The target was a helix-turn-helix domain-containing protein from Schaedlerella, possibly a single domain of the full protein.

Target sequence: MQALIRKAEMDYCRSVRTLSRTNSRNTLVKRCKNMVYQQLHSRITSKDLAEQLEVSQSYLSRLFVREEGMKLTNYIAHVKIEAAKKKLLYTRDSYEEIAYALGFSTQSHFGQVFKKYAGMTPGQYQKLYRN

The binder was an antibody Fv, starting from these chains: VH: QVQLQQSGADLVRPGASVKLSCTASGFTITNRDIHWVKQRPEQGLEWIGRIYPNDDDIKYAPKFQDKATLTADTSSNTAYLQLSSLTSEDTAVYYCGRGYIINSWGQGTTLTVSS VL: DIVMTQSQKLMSTSVGDRVSITCKASQIIEEELAWYQQKPGQSPKPLIYLASNRYTGVPDRFTGSGSGTDFTLTINNVQSDDLADYFCLQFPDDVQTFGAGTKLELK

The site was largely helical and rich in arginine (Arg25, Arg31, Arg62, Arg66). Its helices also supplied Ser24, Thr27, Leu28, Gln38 and Tyr59, and its loops supplied Glu54 and Val55. Below, H: and L: mark the binder's heavy and light chains, target residues have no prefix, and numbering runs sequentially along each chain. Each candidate was built on the incumbent, the best design so far, and compared with it. All structures and outcomes were computational predictions, untested by experiment.

## Candidate 1: H:Y100F

This mutation removed the hydroxyl from H:Tyr100 in CDR-H3. The tyrosine had no assignable contacts, since the starting design could not be placed reliably on the target. The predicted effect was strongly positive, and the candidate became the incumbent. H:Phe100 lay against Ser24, Leu28 and Val55. This largely nonpolar patch probably welcomed a plain aromatic ring but offered little to repay the burial of a hydroxyl.

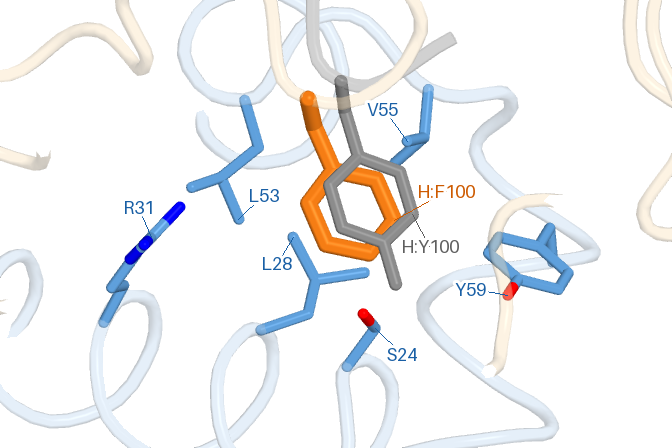
H:Y100F near Ser24, Leu28 and Val55, with the old side chain gray, the new one orange and target residues blue. The close-ups each come from a single predicted structure, whose polar contacts are dashed; the description keeps to bonds found in a majority of the models.

## Candidate 2: L:E32W

In CDR-L1, L:Glu32 formed a salt bridge with Arg25, hydrogen-bonded to Tyr59 and rested against both. With tryptophan there, the design ranked lower and was set aside. The indole touched Ser24, Arg25 and Tyr59 and kept a hydrogen bond to the tyrosine, but the salt bridge was gone, as was one between L:Glu30 and Arg62. New contacts at H:Phe100 did not compensate. Beside these arginines, charge seemed to be worth more than surface area.

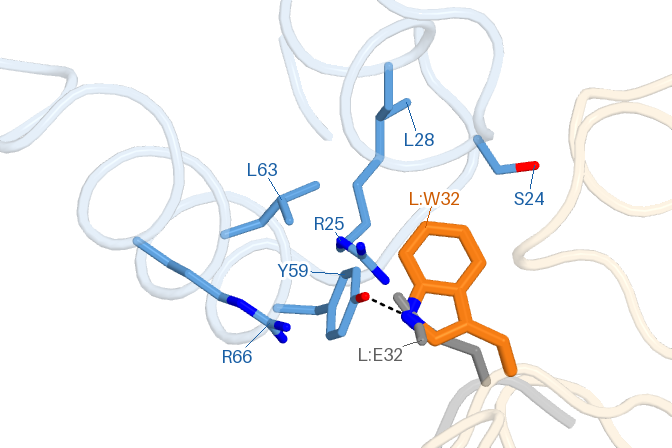
L:E32W with Ser24, Arg25 and Tyr59.

## Candidate 3: H:D33Y

Tyrosine replaced H:Asp33, a CDR-H1 residue that formed a salt bridge with Arg31. The calculation strongly disfavored the change, and it was dropped. The binder no longer had a dependable placement. Arg31 probably needed a compact anionic partner here, and a bulky neutral ring could have both removed that pairing and crowded the site.

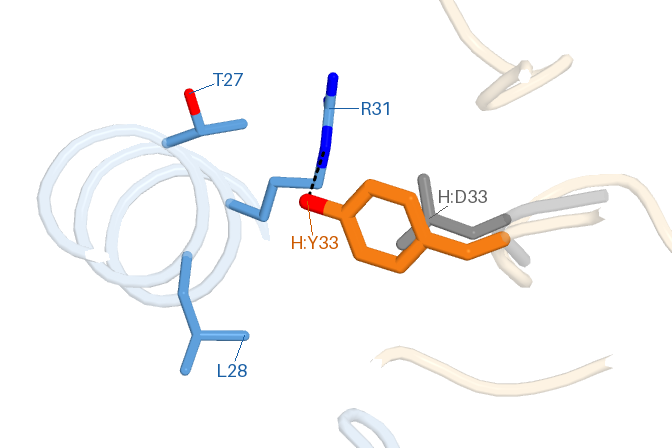
H:D33Y with Thr27, Leu28 and Arg31.

## Candidate 4: H:N54Q, L:P92L and L:D93S

H:Asn54 in CDR-H2 only grazed Gln38. In CDR-L3, L:Pro92 and L:Asp93 each hydrogen-bonded to Ser24 through their main chains. Predicted affinity was higher with the three mutations, and all were carried forward.

L:Leu92 kept the bond between main chains, added another to Ser24 and leaned on Arg25, which also gained a salt bridge from L:Glu30 as Arg62 lost one. H:Gln54 and L:Ser93 made only glancing contact. Leucine offered a plausible explanation, having both a nonpolar side chain and the backbone NH that proline lacks, but the three effects were not separated.

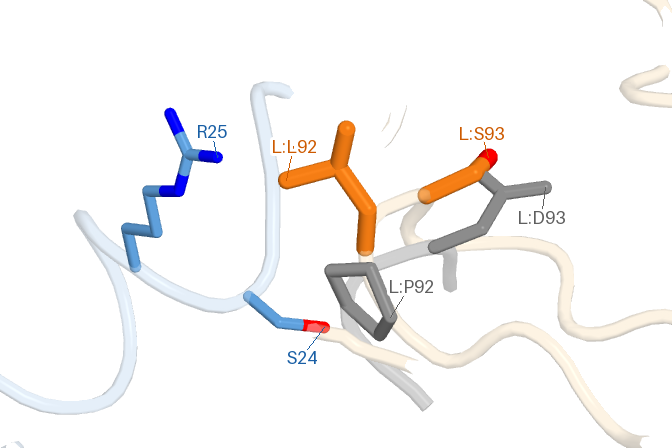
L:P92L and L:D93S with Ser24 and Arg25.

## Candidate 5: L:S93D

This mutation returned aspartate to the place of L:Ser93, which just brushed Ser24. The predicted effect was neutral, so the incumbent kept its serine. Aspartate made equally faint contact. The choice between the two apparently mattered little, suggesting that the previous gain came from H:Gln54, L:Leu92 or both.

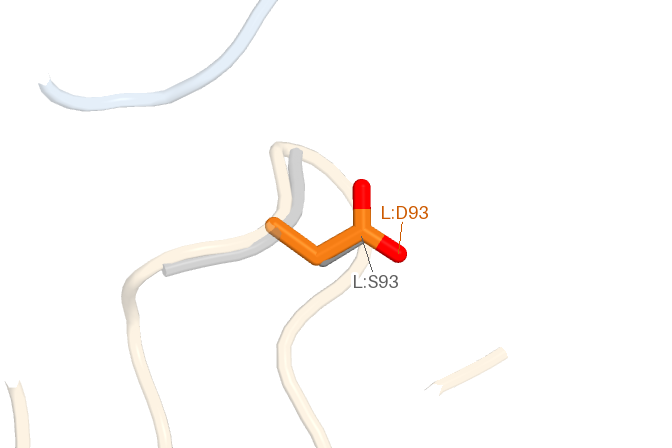
L:S93D, with no target residue near enough to be drawn.

## Candidate 6: L:F91M

L:Phe91 in CDR-L3 engaged the target through a main-chain hydrogen bond to Ser24. Its replacement by methionine ranked much lower and was not kept. The hydrogen bond survived, while L:Glu31 lost its packing against Tyr59. So small a change in contacts hardly explained the drop. The ring may have braced the light-chain loops in a way that a flexible side chain could not.

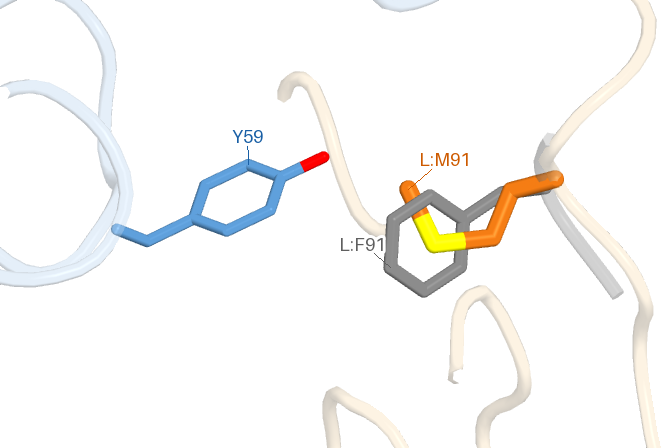
L:F91M with Tyr59.

## Candidate 7: H:P53L

H:Pro53 in CDR-H2, here exchanged for leucine, made no lasting contact with the target. The calculation favored this candidate, which became the incumbent. Leucine made no lasting contact either, but its neighbor H:Gln54 now hydrogen-bonded to Gln38, while L:Asp94 lost contact with Asn23. The benefit was presumably indirect: freed from proline's backbone constraint, the loop may have presented the glutamine better.

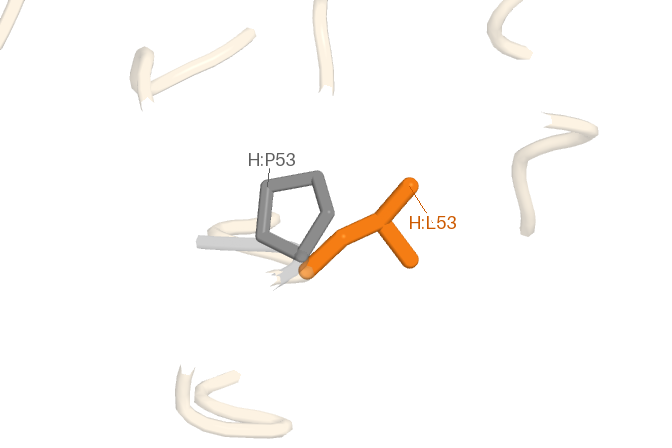
H:P53L, with no target residue close enough to appear.

## Candidate 8: H:D55F, H:N103F and L:L92F

Three positions became phenylalanine. H:Asp55 in CDR-H2 had skimmed Arg31 and Asn34, H:Asn103 in CDR-H3 had hydrogen-bonded to Glu54, and L:Leu92 had bonded to Ser24 and rested on Arg25. The predicted effect was negative, and the incumbent stood.

H:Phe55 spread over Arg31, Asn34 and Gln38, and H:Phe103 touched Glu54 without the hydrogen bond. L:Phe92 retained only the bond between main chains, and H:Phe100 lost Arg31. The added rings seemed to displace better-matched interactions, though none could be blamed individually.

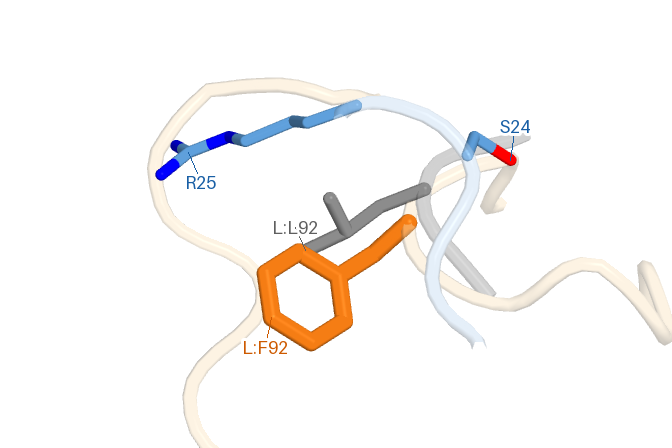
L:L92F with Ser24 and Arg25.

## Candidate 9: H:I29V, H:D55F and L:L92F

Phenylalanine again replaced H:Asp55, at the fringe of Arg31 and Asn34, and L:Leu92, beside Ser24 and Arg25. Valine also replaced H:Ile29, a CDR-H1 residue without persistent target contact. Predicted affinity was much lower, and the set was discarded.

H:Phe55 reached Arg31, Asn34, Met35 and Gln38, while L:Phe92 lost Arg25. The hydrogen bond from H:Asn103 to Glu54 disappeared, as did the contact of H:Phe100 with Thr27. H:Val29 stayed off the target. It might have loosened the binder's own packing, but its share of the loss was unknown.

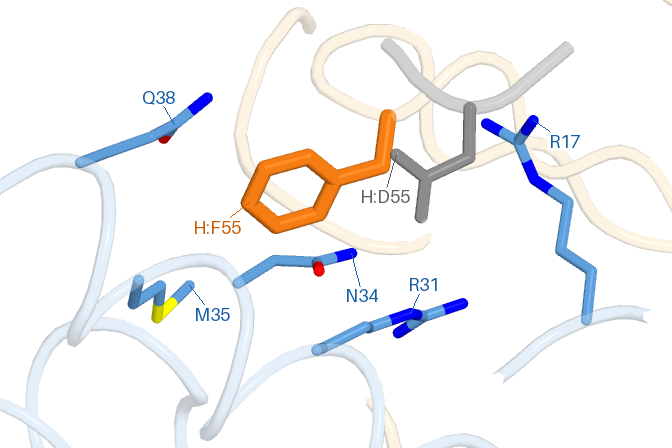
H:D55F with Arg31, Asn34, Met35 and Gln38.

## Candidate 10: H:Y52W, H:D55T and H:F100S

H:Tyr52 in CDR-H2 lay against Arg31, H:Asp55 lightly touched Arg31 and Asn34, and H:Phe100 by now covered Ser24, Thr27, Leu28 and Arg31. The combination was heavily disfavored by the calculation and went no further. No reliable binding geometry emerged. Loss of the H:Phe100 ring was a likely cause, given the first candidate, but the other mutations also altered the surroundings of Arg31.

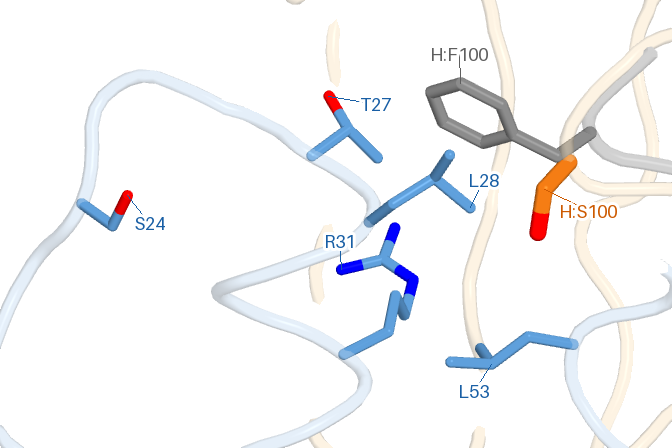
H:F100S with Ser24, Thr27, Leu28 and Arg31.

## Candidate 11: L:E32D, L:L50M and L:L92A

L:Glu32 paired with Arg25 and both bonded to and rested on Tyr59. L:Leu50 in CDR-L2 sat against Val55 and Tyr59, and L:Leu92 met Ser24 and Arg25. This candidate ranked far below the incumbent and was rejected.

L:Asp32 kept the salt bridge and hydrogen bond but lost the packing on Tyr59. L:Met50 exchanged Val55 for Ser56, and L:Ala92 kept its bonds to Ser24 without reaching Arg25. Since these polar links survived, a looser fit was the likely problem, although no single mutation was isolated.

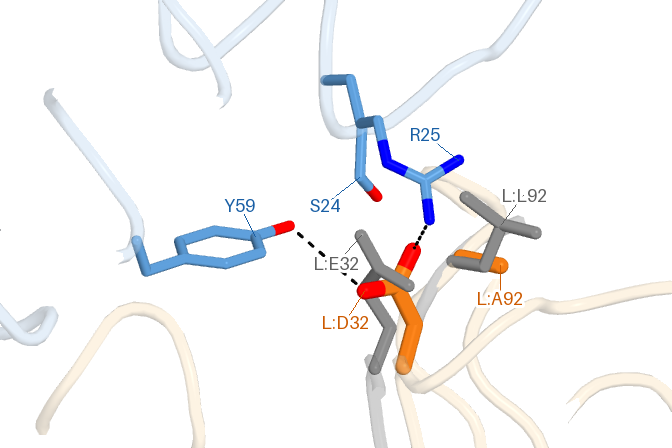
L:L92A and L:E32D with Ser24, Arg25 and Tyr59.

## Candidate 12: L:L92F

Here phenylalanine alone replaced L:Leu92, with its main-chain bonds to Ser24 and its contact with Arg25. Predicted affinity was lower, so leucine stayed. The ring gave up Arg25 and one bond to Ser24, and L:Glu31 came away from Tyr59, despite new contacts from H:Arg32 to Gln52 and Glu54. Leucine appeared to have a size and shape suited to Arg25, which neither alanine nor phenylalanine had engaged.

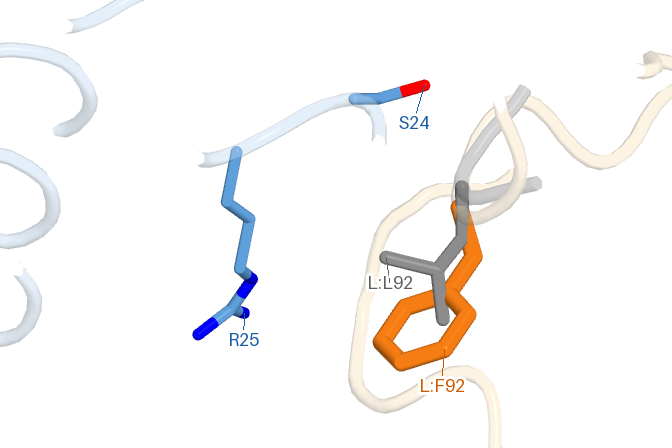
L:L92F with Ser24 and Arg25.

## Candidate 13: H:D55F

The only mutation was at H:Asp55, which made marginal contact with Arg31 and Asn34. The predicted effect was negative, and aspartate was retained. H:Phe55 covered Arg31, Asn34, Met35 and Gln38, but the binder shifted on the target. H:Phe100 lost Ser24 and Arg31, and H:Gln54 lost its bond to Gln38. Extra contact at the rim was apparently bought at the expense of the center, and a negative charge near Arg31 was lost too.

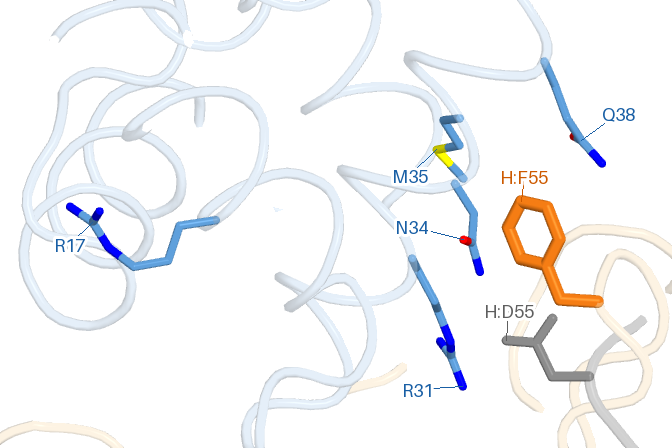
H:D55F with Arg31, Asn34, Met35 and Gln38.

## Candidate 14: H:D33Y, L:E31F and L:F91N

H:Asp33 formed a salt bridge with Arg31, L:Glu31 in CDR-L1 formed one with Arg62 while resting on Tyr59, and L:Phe91 bonded to Ser24 through its main chain. With all three replaced, the design ranked far lower and was not adopted.

The binder took up a different position, with H:Tyr33 against Val65 and Gly69, L:Phe31 against Arg25, and the L:Asn91 backbone bonded to Arg66. Removing acidic anchors from both chains probably undid the original orientation. Positions H:33 and L:91 had each already proved sensitive, so the cost of L:E31F remained unclear.

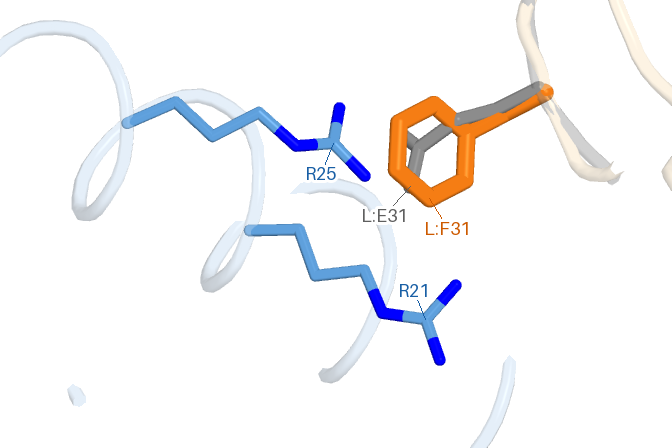
L:E31F with Arg21 and Arg25, the old binder superimposed on the new pose.

## Candidate 15: H:Y52I, L:F91V and L:S93T

Beta-branched residues replaced H:Tyr52, which lay against Arg31, L:Phe91, whose backbone bonded to Ser24, and L:Ser93, which scarcely reached that serine. The calculation strongly disfavored the result, leaving the incumbent in place. The complex could not be modelled with confidence. Loss of the aromatic rings was a reasonable suspect, consistent with the earlier sensitivity of L:Phe91, but the individual effects were unresolved.

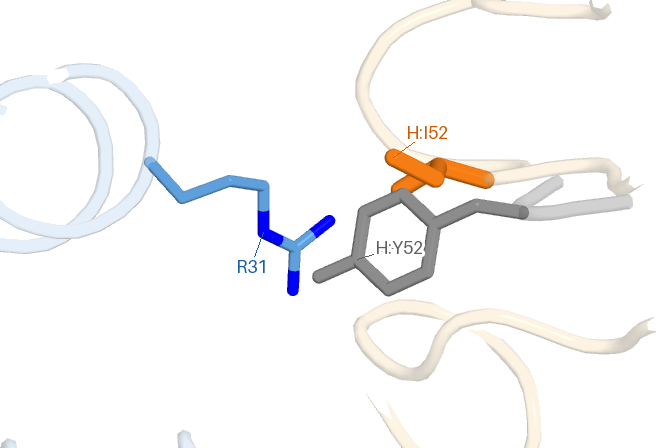
H:Y52I with Arg31.

## The final design and the target's preferences

The best design was candidate 7, carrying H:P53L, H:N54Q, H:Y100F, L:P92L and L:D93S. It ranked far higher than the start, and its predicted interface was moderately confident.

Final sequences: VH: QVQLQQSGADLVRPGASVKLSCTASGFTITNRDIHWVKQRPEQGLEWIGRIYLQDDDIKYAPKFQDKATLTADTSSNTAYLQLSSLTSEDTAVYYCGRGFIINSWGQGTTLTVSS VL: DIVMTQSQKLMSTSVGDRVSITCKASQIIEEELAWYQQKPGQSPKPLIYLASNRYTGVPDRFTGSGSGTDFTLTINNVQSDDLADYFCLQFLSDVQTFGAGTKLELK

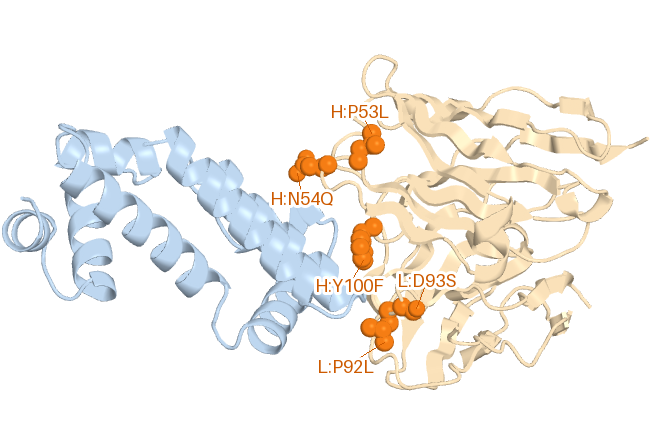
The whole final complex, with the target pale blue, the binder pale orange and side chains that differ from the start as orange spheres.

The predictions favored a nonpolar center surrounded by complementary charge. Phenylalanine at H:100 covered Ser24, Thr27, Leu28 and Arg31, and was much preferred to tyrosine. Arg31 was met by the carboxylates of H:Asp33 and H:Asp57 and the ring of H:Tyr52, although the like-charged H:Arg50 also lay close. L:Glu30, L:Glu31 and L:Glu32 answered Arg25, Arg62 and Arg66. The acidic Glu54 paired with H:Arg32 and H:Arg98 and hydrogen-bonded to H:Asn103. Of these charge pairs, only those of H:Asp33 and L:Glu32 were probed by single mutations.

The calculations also favored phenylalanine at L:91 and leucine at L:92, with their backbones bonded to Ser24, and leucine at H:53, beside a glutamine able to reach Gln38. L:Leu50 supplied aliphatic contact with Val55 and Tyr59, while L:93 accepted serine or aspartate. The predictions argued against trading acidic residues near the arginines for aromatic ones, removing the rings at H:100 or L:91, and adding bulk at H:55 or L:92.